The target is a phage head-tail adapter protein from Lactococcus raffinolactis, or possibly one domain of it. Its site combines strands bearing aromatic, aliphatic and acidic side chains with neighbouring loops.

Target sequence: MATFFVERYAEVGLNRLKEPIYQWQRDSDPVNGWFDMLTGDEASSTNSFIAESSHIFVTEDVTLDISSQCRLYNNKSGLTFEITYVDNPVELDHHLEIYCKRVV

The starting binder is a helical minibinder of 91 residues: SEREERLRELREELRESKEGYASHLPYYKEAKREYEEAVRERRAGKRGGRTEEEAERIEQRLKEEVEVFERLLRFFERTMARLRREIAALQ

Folding the sequences together gives this model.
């Protein structure tokens, strides 16, 4: 089972000029699922966000508050992945398919 | 050793992918059963009071559900195949 933490880009304070400071904030609860690289079949997808993705994360946590504005962090590897597209296939509420690519 | 540790990790991932496939196979079978029943009923002219348009939408929705679970099972199959190759390369 792959374990990730969702990170969200949020205002955490103000600088001395009263301008917002934004930082990635990591959720405290992990999300479990299955994670692997995409194949060349996805590169031919008509959905351009899927076509640009390198990986997919499949999770059964359908209530997860997550979007392409978030990213995924793996605390075992230290790697971060940028979310490109989040799908609830056919609105089944069975699982989420989270498409992503590694942050370099 | 580092090789033995990597093998243990790969074998655990393989086990978890097998569990993923097994836990999702019943959803595929149920979706396929429902879709095939809808096709049989339509061929027999049985709509149960539905319009033809409504019957077509129901059948199309069921087909899409089958395709969701087919894609998901293919994901698990590819993951298991990759993990088996990586394990064999280290043995």
């Amino acid at each position: 089972m792959a374990t990730f933490f969702v990170e969200r880009y949020a205002e955490v304070g103000l600088n001395r000029l009263k301008e917002p400071i934004y930082q990635w904030q990591r959720d405290s609860d992990p999300v479990n699922g299955w994670f692997d690289m995409l194949t060349g079949d996805e590169a031919s997808s008509t959905n351009s966000f899927i076509a640009e993705s390198s990986h997919i994360f499949v999770t059964e946590d359908v209530t997860l508050d997550i979007s392409s504005q978030c990213r995924l962090y793996n605390n075992k590897s230290g790697l971060t992945f940028e979310i490109t597209y989040v799908d609830n296939p056919v609105e089944l509420d069975h699982h989420l398919e989270i498409y992503c690519k590694r942050v370099v | 050793s580092e090789r033995e540790e990597r093998l243990r990790e790969l074998r655990e991932e393989l086990r978890e992918s097998k569990e993923g496939y097994a836990s999702h196979l019943p959803y595929y079978k149920e979706a396929k059963r429902e879709y095939e029943e809808a096709v049989r009923e339509r061929r027999a002219g049985k709509r149960g009071g539905r319009t033809e348009e409504e019957a077509e939408r129901i059948e199309q929705r069921l087909k899409e559900e089958v395709e969701v679970f087919e894609r998901l099972l293919r994901f698990f199959e590819r993951t298991m195949a990759r993990l088996r190759r990586e394990i064999a390369a280290l043995q």

Every structure and every effect on binding described here comes from computation, not experiment.

The binder's second helix makes most of the contact. Its Val68, Phe69, Leu72, Phe75 and Phe76 cover a largely hydrophobic stretch running from the target's Pro89, Val90 and Leu92 to its Val58, Ile56 and Trp34. The binder's Arg71, Arg78 and Arg82 pair with the target's Glu97, Glu42 and Asp36, respectively. Each variant is built on the template, the best design so far, and compared with it. All replacements are in the binder.

## Variant 1: positions 17, 61 and 71

What does S17M + R61W + R71Q do to the starting design?

Prediction: The modelled interaction gets much weaker, and no reliable complex emerges. In the template, Ser17 grazes the target's Trp34, Arg61 hydrogen-bonds to the backbone of the target's Val90, and Arg71 forms a salt bridge with its Glu97. Glutamine cannot supply that charge, and the other replacements add bulk. Any of these could contribute.

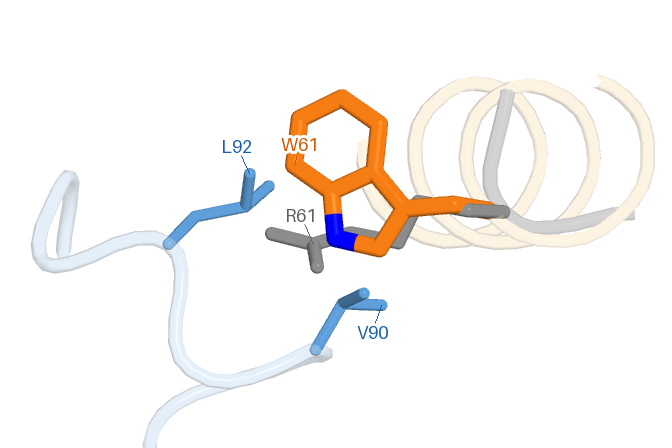
R61W near the target's Val90 and Leu92, overlaid on the template's pose, with the old side chain gray, the new one orange and target residues blue. In every panel, a dashed line is a polar contact in that particular model; only those that persist from model to model count as bonds in the text.

## Variant 2: positions 72 and 79

How does the second helix take L72S + T79N?

Prediction: Computed binding goes down sharply, leaving the binder's placement uncertain. Leu72 rests against the target's Val58 and His95, while Thr79 hydrogen-bonds to its Asp36. Small, polar serine probably leaves a hydrophobic space unfilled, though asparagine may also disturb the hydrogen bond.

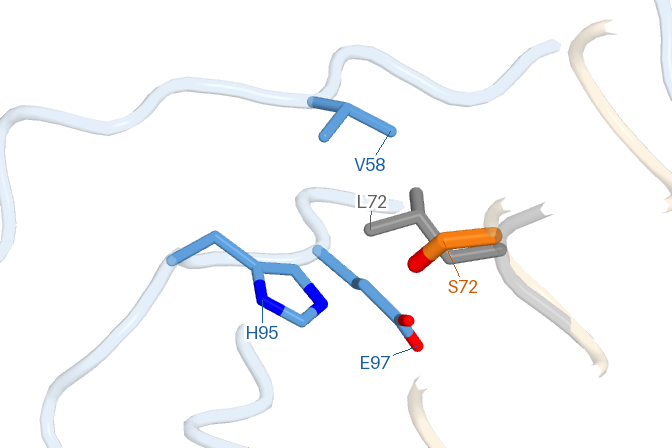
L72S, overlaid on the template's pose, with the target's Val58, His95 and Glu97.

## Variant 3: positions 76 and 78

What follows from F76Y + R78H?

Prediction: The pair is predicted to be very harmful, and yields no trustworthy pose. Phe76 lies against the target's Trp34, and Arg78 reaches its Thr39 and Glu42. Tyrosine adds a hydroxyl that needs a partner or access to water. Histidine is shorter than arginine and mostly uncharged, so it is unlikely to keep the salt bridge.

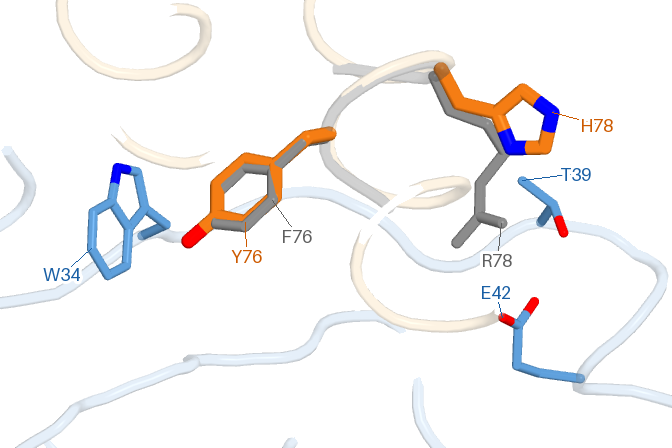
F76Y and R78H, overlaid on the template's pose, with the target's Trp34, Thr39 and Glu42.

## Variant 4: positions 24, 72 and 78

Where does H24Q + L72D + R78D lead?

Prediction: The modelled interaction becomes far weaker, with no settled arrangement of the two chains. His24 had touched the target's Trp34 and hydrogen-bonded to its Glu60. The aspartates are easier to suspect: one brings charge to the hydrophobic contact with the target's Val58, and the other turns attraction to its Glu42 into likely repulsion.

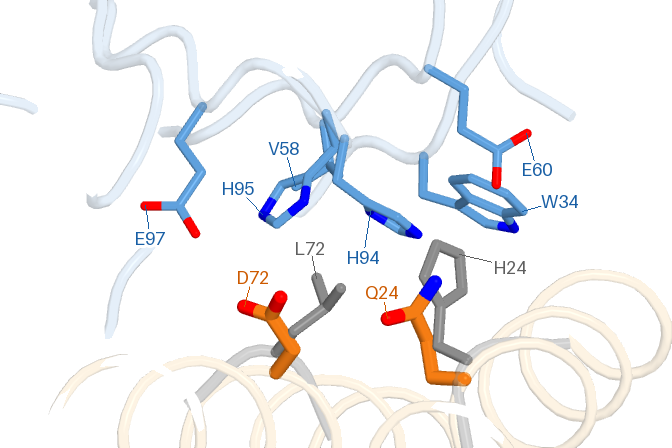
H24Q and L72D, overlaid on the template's pose, with the target's Trp34, Val58, Glu60, His94, His95 and Glu97.

## Variant 5: positions 61 and 75

What is the effect of R61E + F75Y?

Prediction: Computed binding falls steeply, and the complex cannot be modelled with confidence. Phe75 nestles among the target's Trp34, Asp36, Ile56 and Val58, where an added hydroxyl may be crowded or cut off from water. Glutamate, meanwhile, cannot donate the hydrogen bond that Arg61 gives to the target's Val90 backbone.

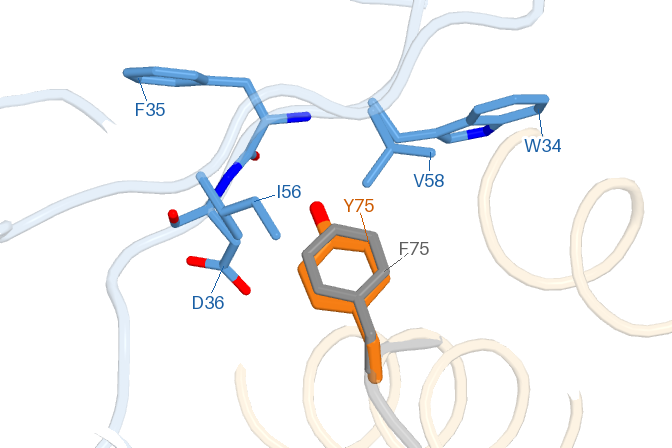
F75Y, overlaid on the template's pose, among the target's Trp34, Phe35, Asp36, Ile56 and Val58.

## Variant 6: positions 62, 64 and 71

How does L62K + E64M + R71K compare?

Prediction: This combination is predicted to be helpful, and it becomes the template. Glu64 only brushed the target's Val90, whereas methionine lays a nonpolar chain against it. Lys71 keeps the salt bridge to the target's Glu97 and adds a hydrogen bond to its Tyr99. Position 62 makes no lasting contact before or after. Both new contacts plausibly help, but their shares cannot be separated.

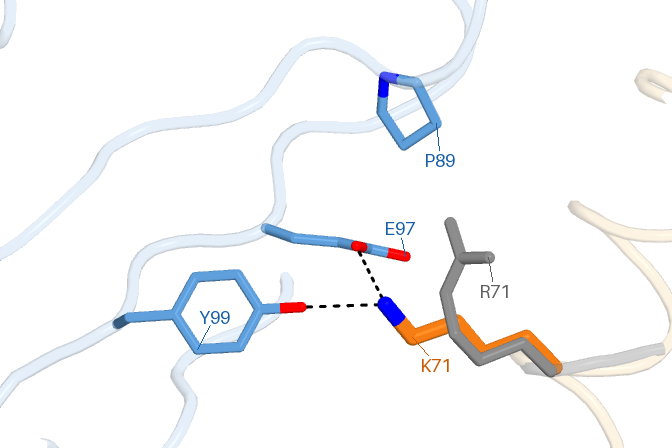
R71K with the target's Pro89, Glu97 and Tyr99.

## Variant 7: positions 17 and 72

What happens when the new template receives S17P + L72I?

Prediction: The modelled interaction gets much weaker. Pro17 loses serine's faint contact with the target's Trp34. Ile72 still meets the target's His95 but no longer its Val58, and Lys71 lies closer against its Glu97. These modest shifts hardly explain so large a loss. Proline lacks a backbone amide hydrogen and may distort the first helix, while isoleucine's branching may fit less well than leucine's.

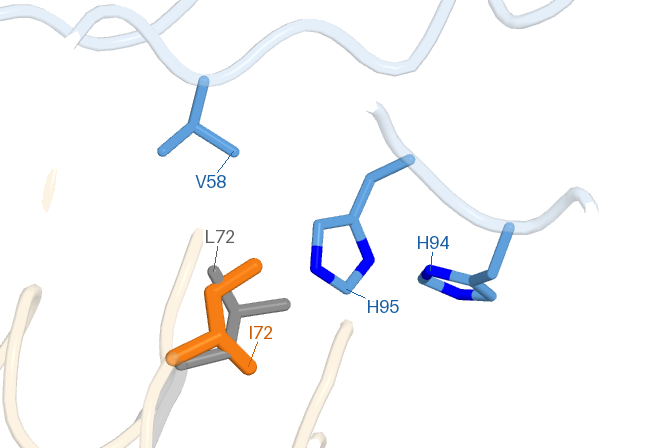
L72I with the target's Val58, His94 and His95.

## Variant 8: positions 27, 68 and 76

What comes of Y27W + V68F + F76M?

Prediction: Computed binding drops a long way, and no dependable pose remains. Tyr27 leans on the target's His94, Val68 fits against its Pro89, Val90 and Leu92, and Phe76 meets its Trp34. All three positions stay largely hydrophobic, so shape is the likelier problem. Phenylalanine may be too large at 68, and methionine gives up the flat ring at 76.

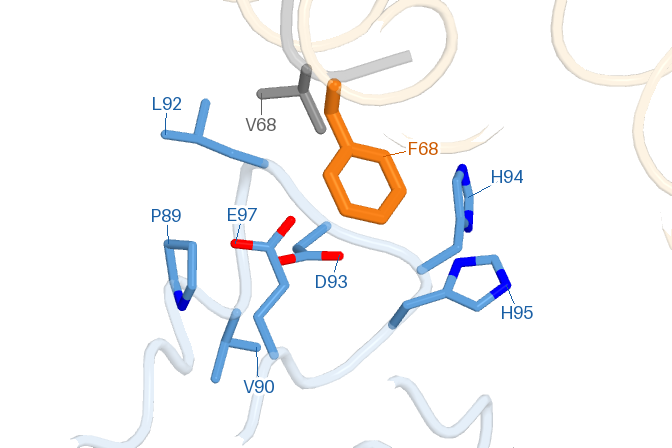
V68F with the target's Pro89, Val90, Leu92, Asp93, His94, His95 and Glu97.

## Variant 9: positions 76 and 82

How does F76Y + R82E fare?

Prediction: These replacements are predicted to be strongly harmful, with the binder's position left unresolved. Arg82 forms a salt bridge with the target's Asp36, so glutamate there would set like charges together. Tyr76, beside the target's Trp34, has now appeared in two large predicted losses, but each also removed an arginine, so its own effect is unclear.

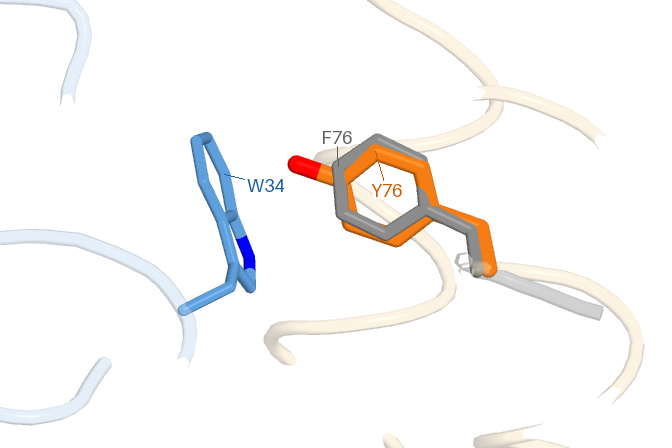
F76Y, overlaid on the template's pose, beside the target's Trp34.

## Variant 10: positions 17 and 24

What does S17T + H24S do on the first helix?

Prediction: Computed binding goes up, and both replacements join the template. Threonine's extra methyl group turns a glancing contact with the target's Trp34 into real packing. Ser24 gives up histidine's contact with that ring and its hydrogen bond to the target's Glu60, and only skims the target's His94. Better packing at 17 or more room at 24 may account for the gain. Either way, the Glu60 hydrogen bond appears dispensable.

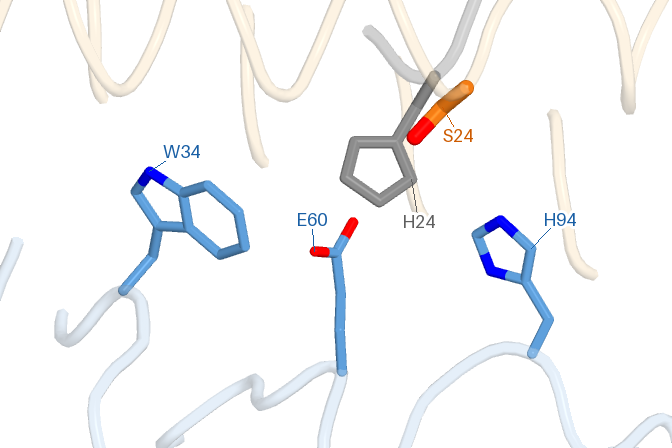
H24S with the target's Trp34, Glu60 and His94.

## Variant 11: positions 68, 69 and 78

How does this template respond to V68L + F69T + R78L?

Prediction: The modelled interaction is far weaker, and no convincing complex forms. Leucine enlarges position 68 against the target's Pro89, Val90 and Leu92, while threonine removes the ring that covers its Leu92 and His94. Arg78 hydrogen-bonds to the target's Met37 backbone in this template, which a leucine side chain cannot do. Each is a plausible cause.

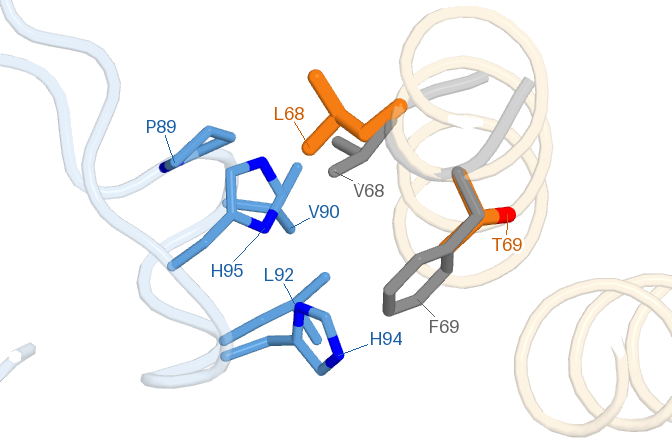
V68L and F69T, overlaid on the template's pose, with the target's Pro89, Val90, Leu92, His94 and His95.

## Variant 12: positions 16 and 61

What about E16Y + R61Y?

Prediction: The pair is predicted to be harmless but brings no clear gain, so the template stays. Tyr16 trades glutamate's hydrogen bond to the target's Met1 backbone for contact across its Met1, Gly33 and Trp34, with a backbone hydrogen bond to Trp34. Tyr61 settles against the target's Val90, which Arg61 now only grazes. More contact need not mean stronger predicted binding.

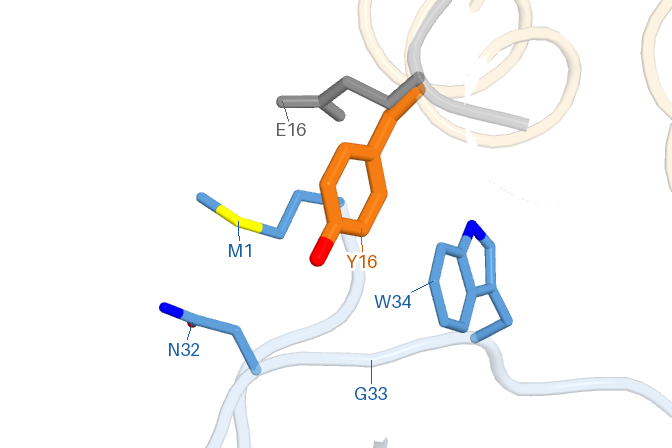
E16Y with the target's Met1, Asn32, Gly33 and Trp34.

## Variant 13: positions 30, 39 and 68

Where does E30R + V39A + V68A leave the design?

Prediction: Computed binding stays about level, and the template is kept. Binder positions 30 and 39 have no persistent target contact in either form. Ala68 only just reaches the target's Pro89, Val90 and Leu92, while the binder's Glu65 gains contact with Val90, perhaps compensating. Alongside the phenylalanine and leucine variants, this suggests that position 68 tolerates shrinking more readily than growing.

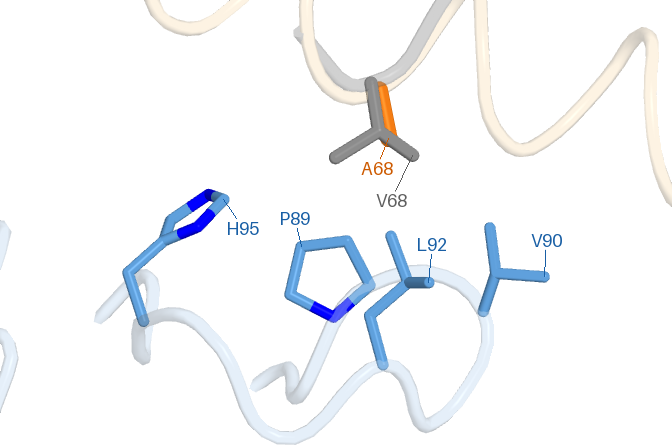
V68A with the target's Pro89, Val90, Leu92 and His95.

## Variant 14: positions 27 and 69

What results from Y27R + F69T?

Prediction: The modelled interaction weakens greatly. Arg27 still lies against the target's His94, as tyrosine did. Thr69, however, loses the target's Leu92 and scarcely reaches His94. The missing phenylalanine ring is the likelier cause, consistent with variant 11, although a contribution from Arg27 cannot be excluded.

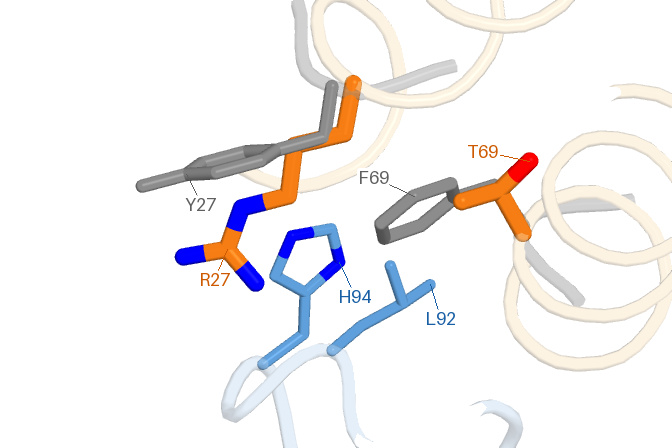
Y27R and F69T with the target's Leu92 and His94.

## Variant 15: positions 16, 78 and 82

How does E16K + R78L + R82L play out?

Prediction: Computed binding goes down heavily, with no credible pose. Lys16 reverses the charge beside the target's Met1. The leucines can supply neither Arg78's hydrogen bond to the target's Met37 backbone nor Arg82's salt bridge to its Asp36. This end of the site probably needs polar partners.

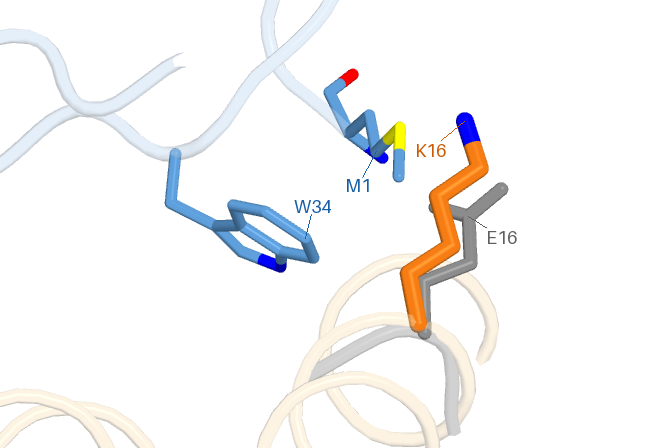
E16K, overlaid on the template's pose, with the target's Met1 and Trp34.

## Variant 16: positions 16, 61 and 65

What changes with E16R + R61M + E65M?

Prediction: The set is predicted to be harmful, though less severely than the previous one. Arg16 still touches the target's Met1 but loses the hydrogen bond to it, bonding instead to its Gly33 and, through the binder's backbone, its Trp34. Met61 and Met65 keep their predecessors' contacts with the target's Val90 and Leu92, and Arg82 gains a hydrogen bond to its Phe35 backbone. These contacts do not explain the decline. Positive charge near the target's amino terminus is one possibility.

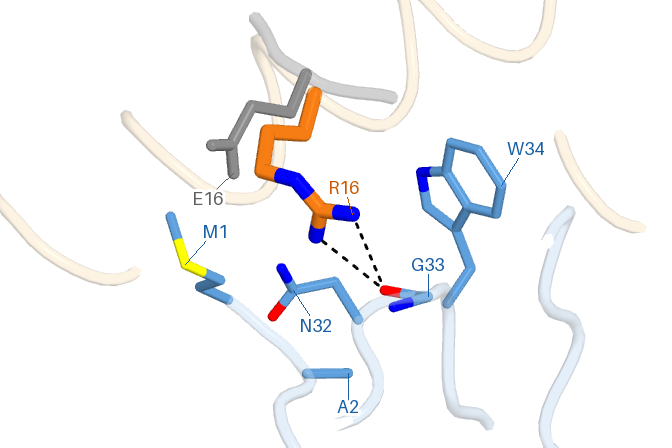
E16R with the target's Met1, Ala2, Asn32, Gly33 and Trp34.

## Variant 17: positions 24 and 75

What does S24L + F75Y bring?

Prediction: The modelled interaction gets much weaker, and the binder finds no reliable placement. Leucine adds bulk where serine only skims the target's His94. Tyrosine again puts a hydroxyl among the target's Trp34, Asp36, Ile56 and Val58. Its two large predicted losses with different partners make it suspect, though it is never tested alone.

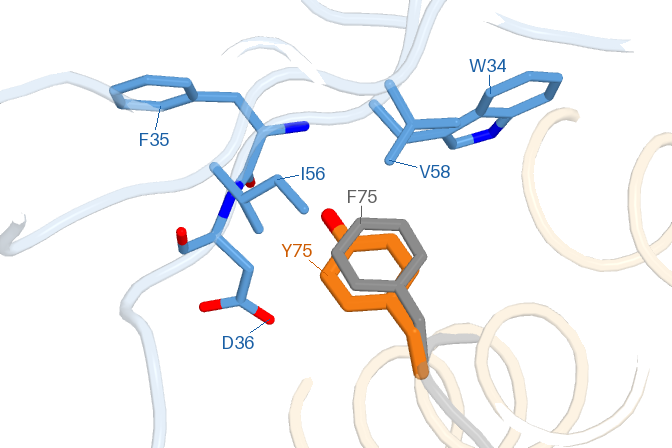
F75Y, overlaid on the template's pose, with the target's Trp34, Phe35, Asp36, Ile56 and Val58.

## What the target asks of a binder

The best design overall is variant 10, carrying S17T + H24S + L62K + E64M + R71K: SEREERLRELREELRETKEGYASSLPYYKEAKREYEEAVRERRAGKRGGRTEEEAERIEQRKKMEVEVFEKLLRFFERTMARLRREIAALQ

Its predicted binding is far better than the starting design's, and its interface is modelled with confidence. It also shows a salt bridge from the binder's Glu9 to the target's Lys76.

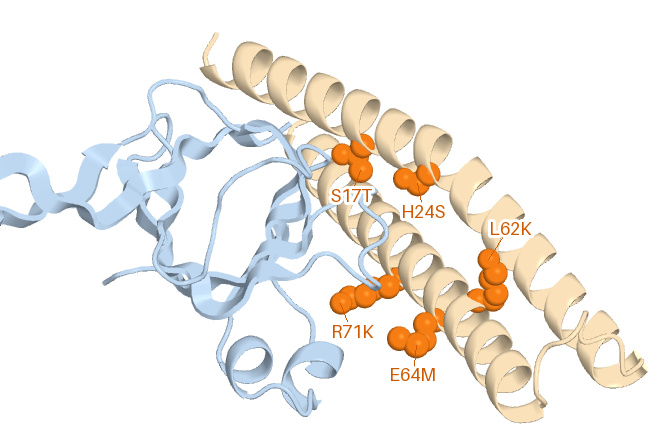
The final complex, with the target pale blue, the binder pale orange and side chains that differ from the start as orange spheres.

Because replacements always came in groups, the lessons for single positions are inferences. The predictions favor a closely fitted hydrophobic face on the binder: Phe75 and Phe76 at the target's Trp34, Phe69 over its Leu92 and His94, Leu72 at its His95, and valine or alanine at 68. They also favor the design with Met64 against the target's Val90, Thr17 against its Trp34 and a small Ser24.

Around that face, they favor polar partners: Lys71 for the target's Glu97 and Tyr99, Arg78 for its Met37 backbone, and Thr79 and Arg82 for its Asp36. Binder positions 16 and 61 accept tyrosine together without predicted gain.

The predictions argue against tyrosine at 75 or 76, extra bulk at 68, small or charged residues at 72, and losing the ring at 69. Proline at 17, positive charge at 16 and loss of the basic side chains at 71, 78 or 82 are also best avoided.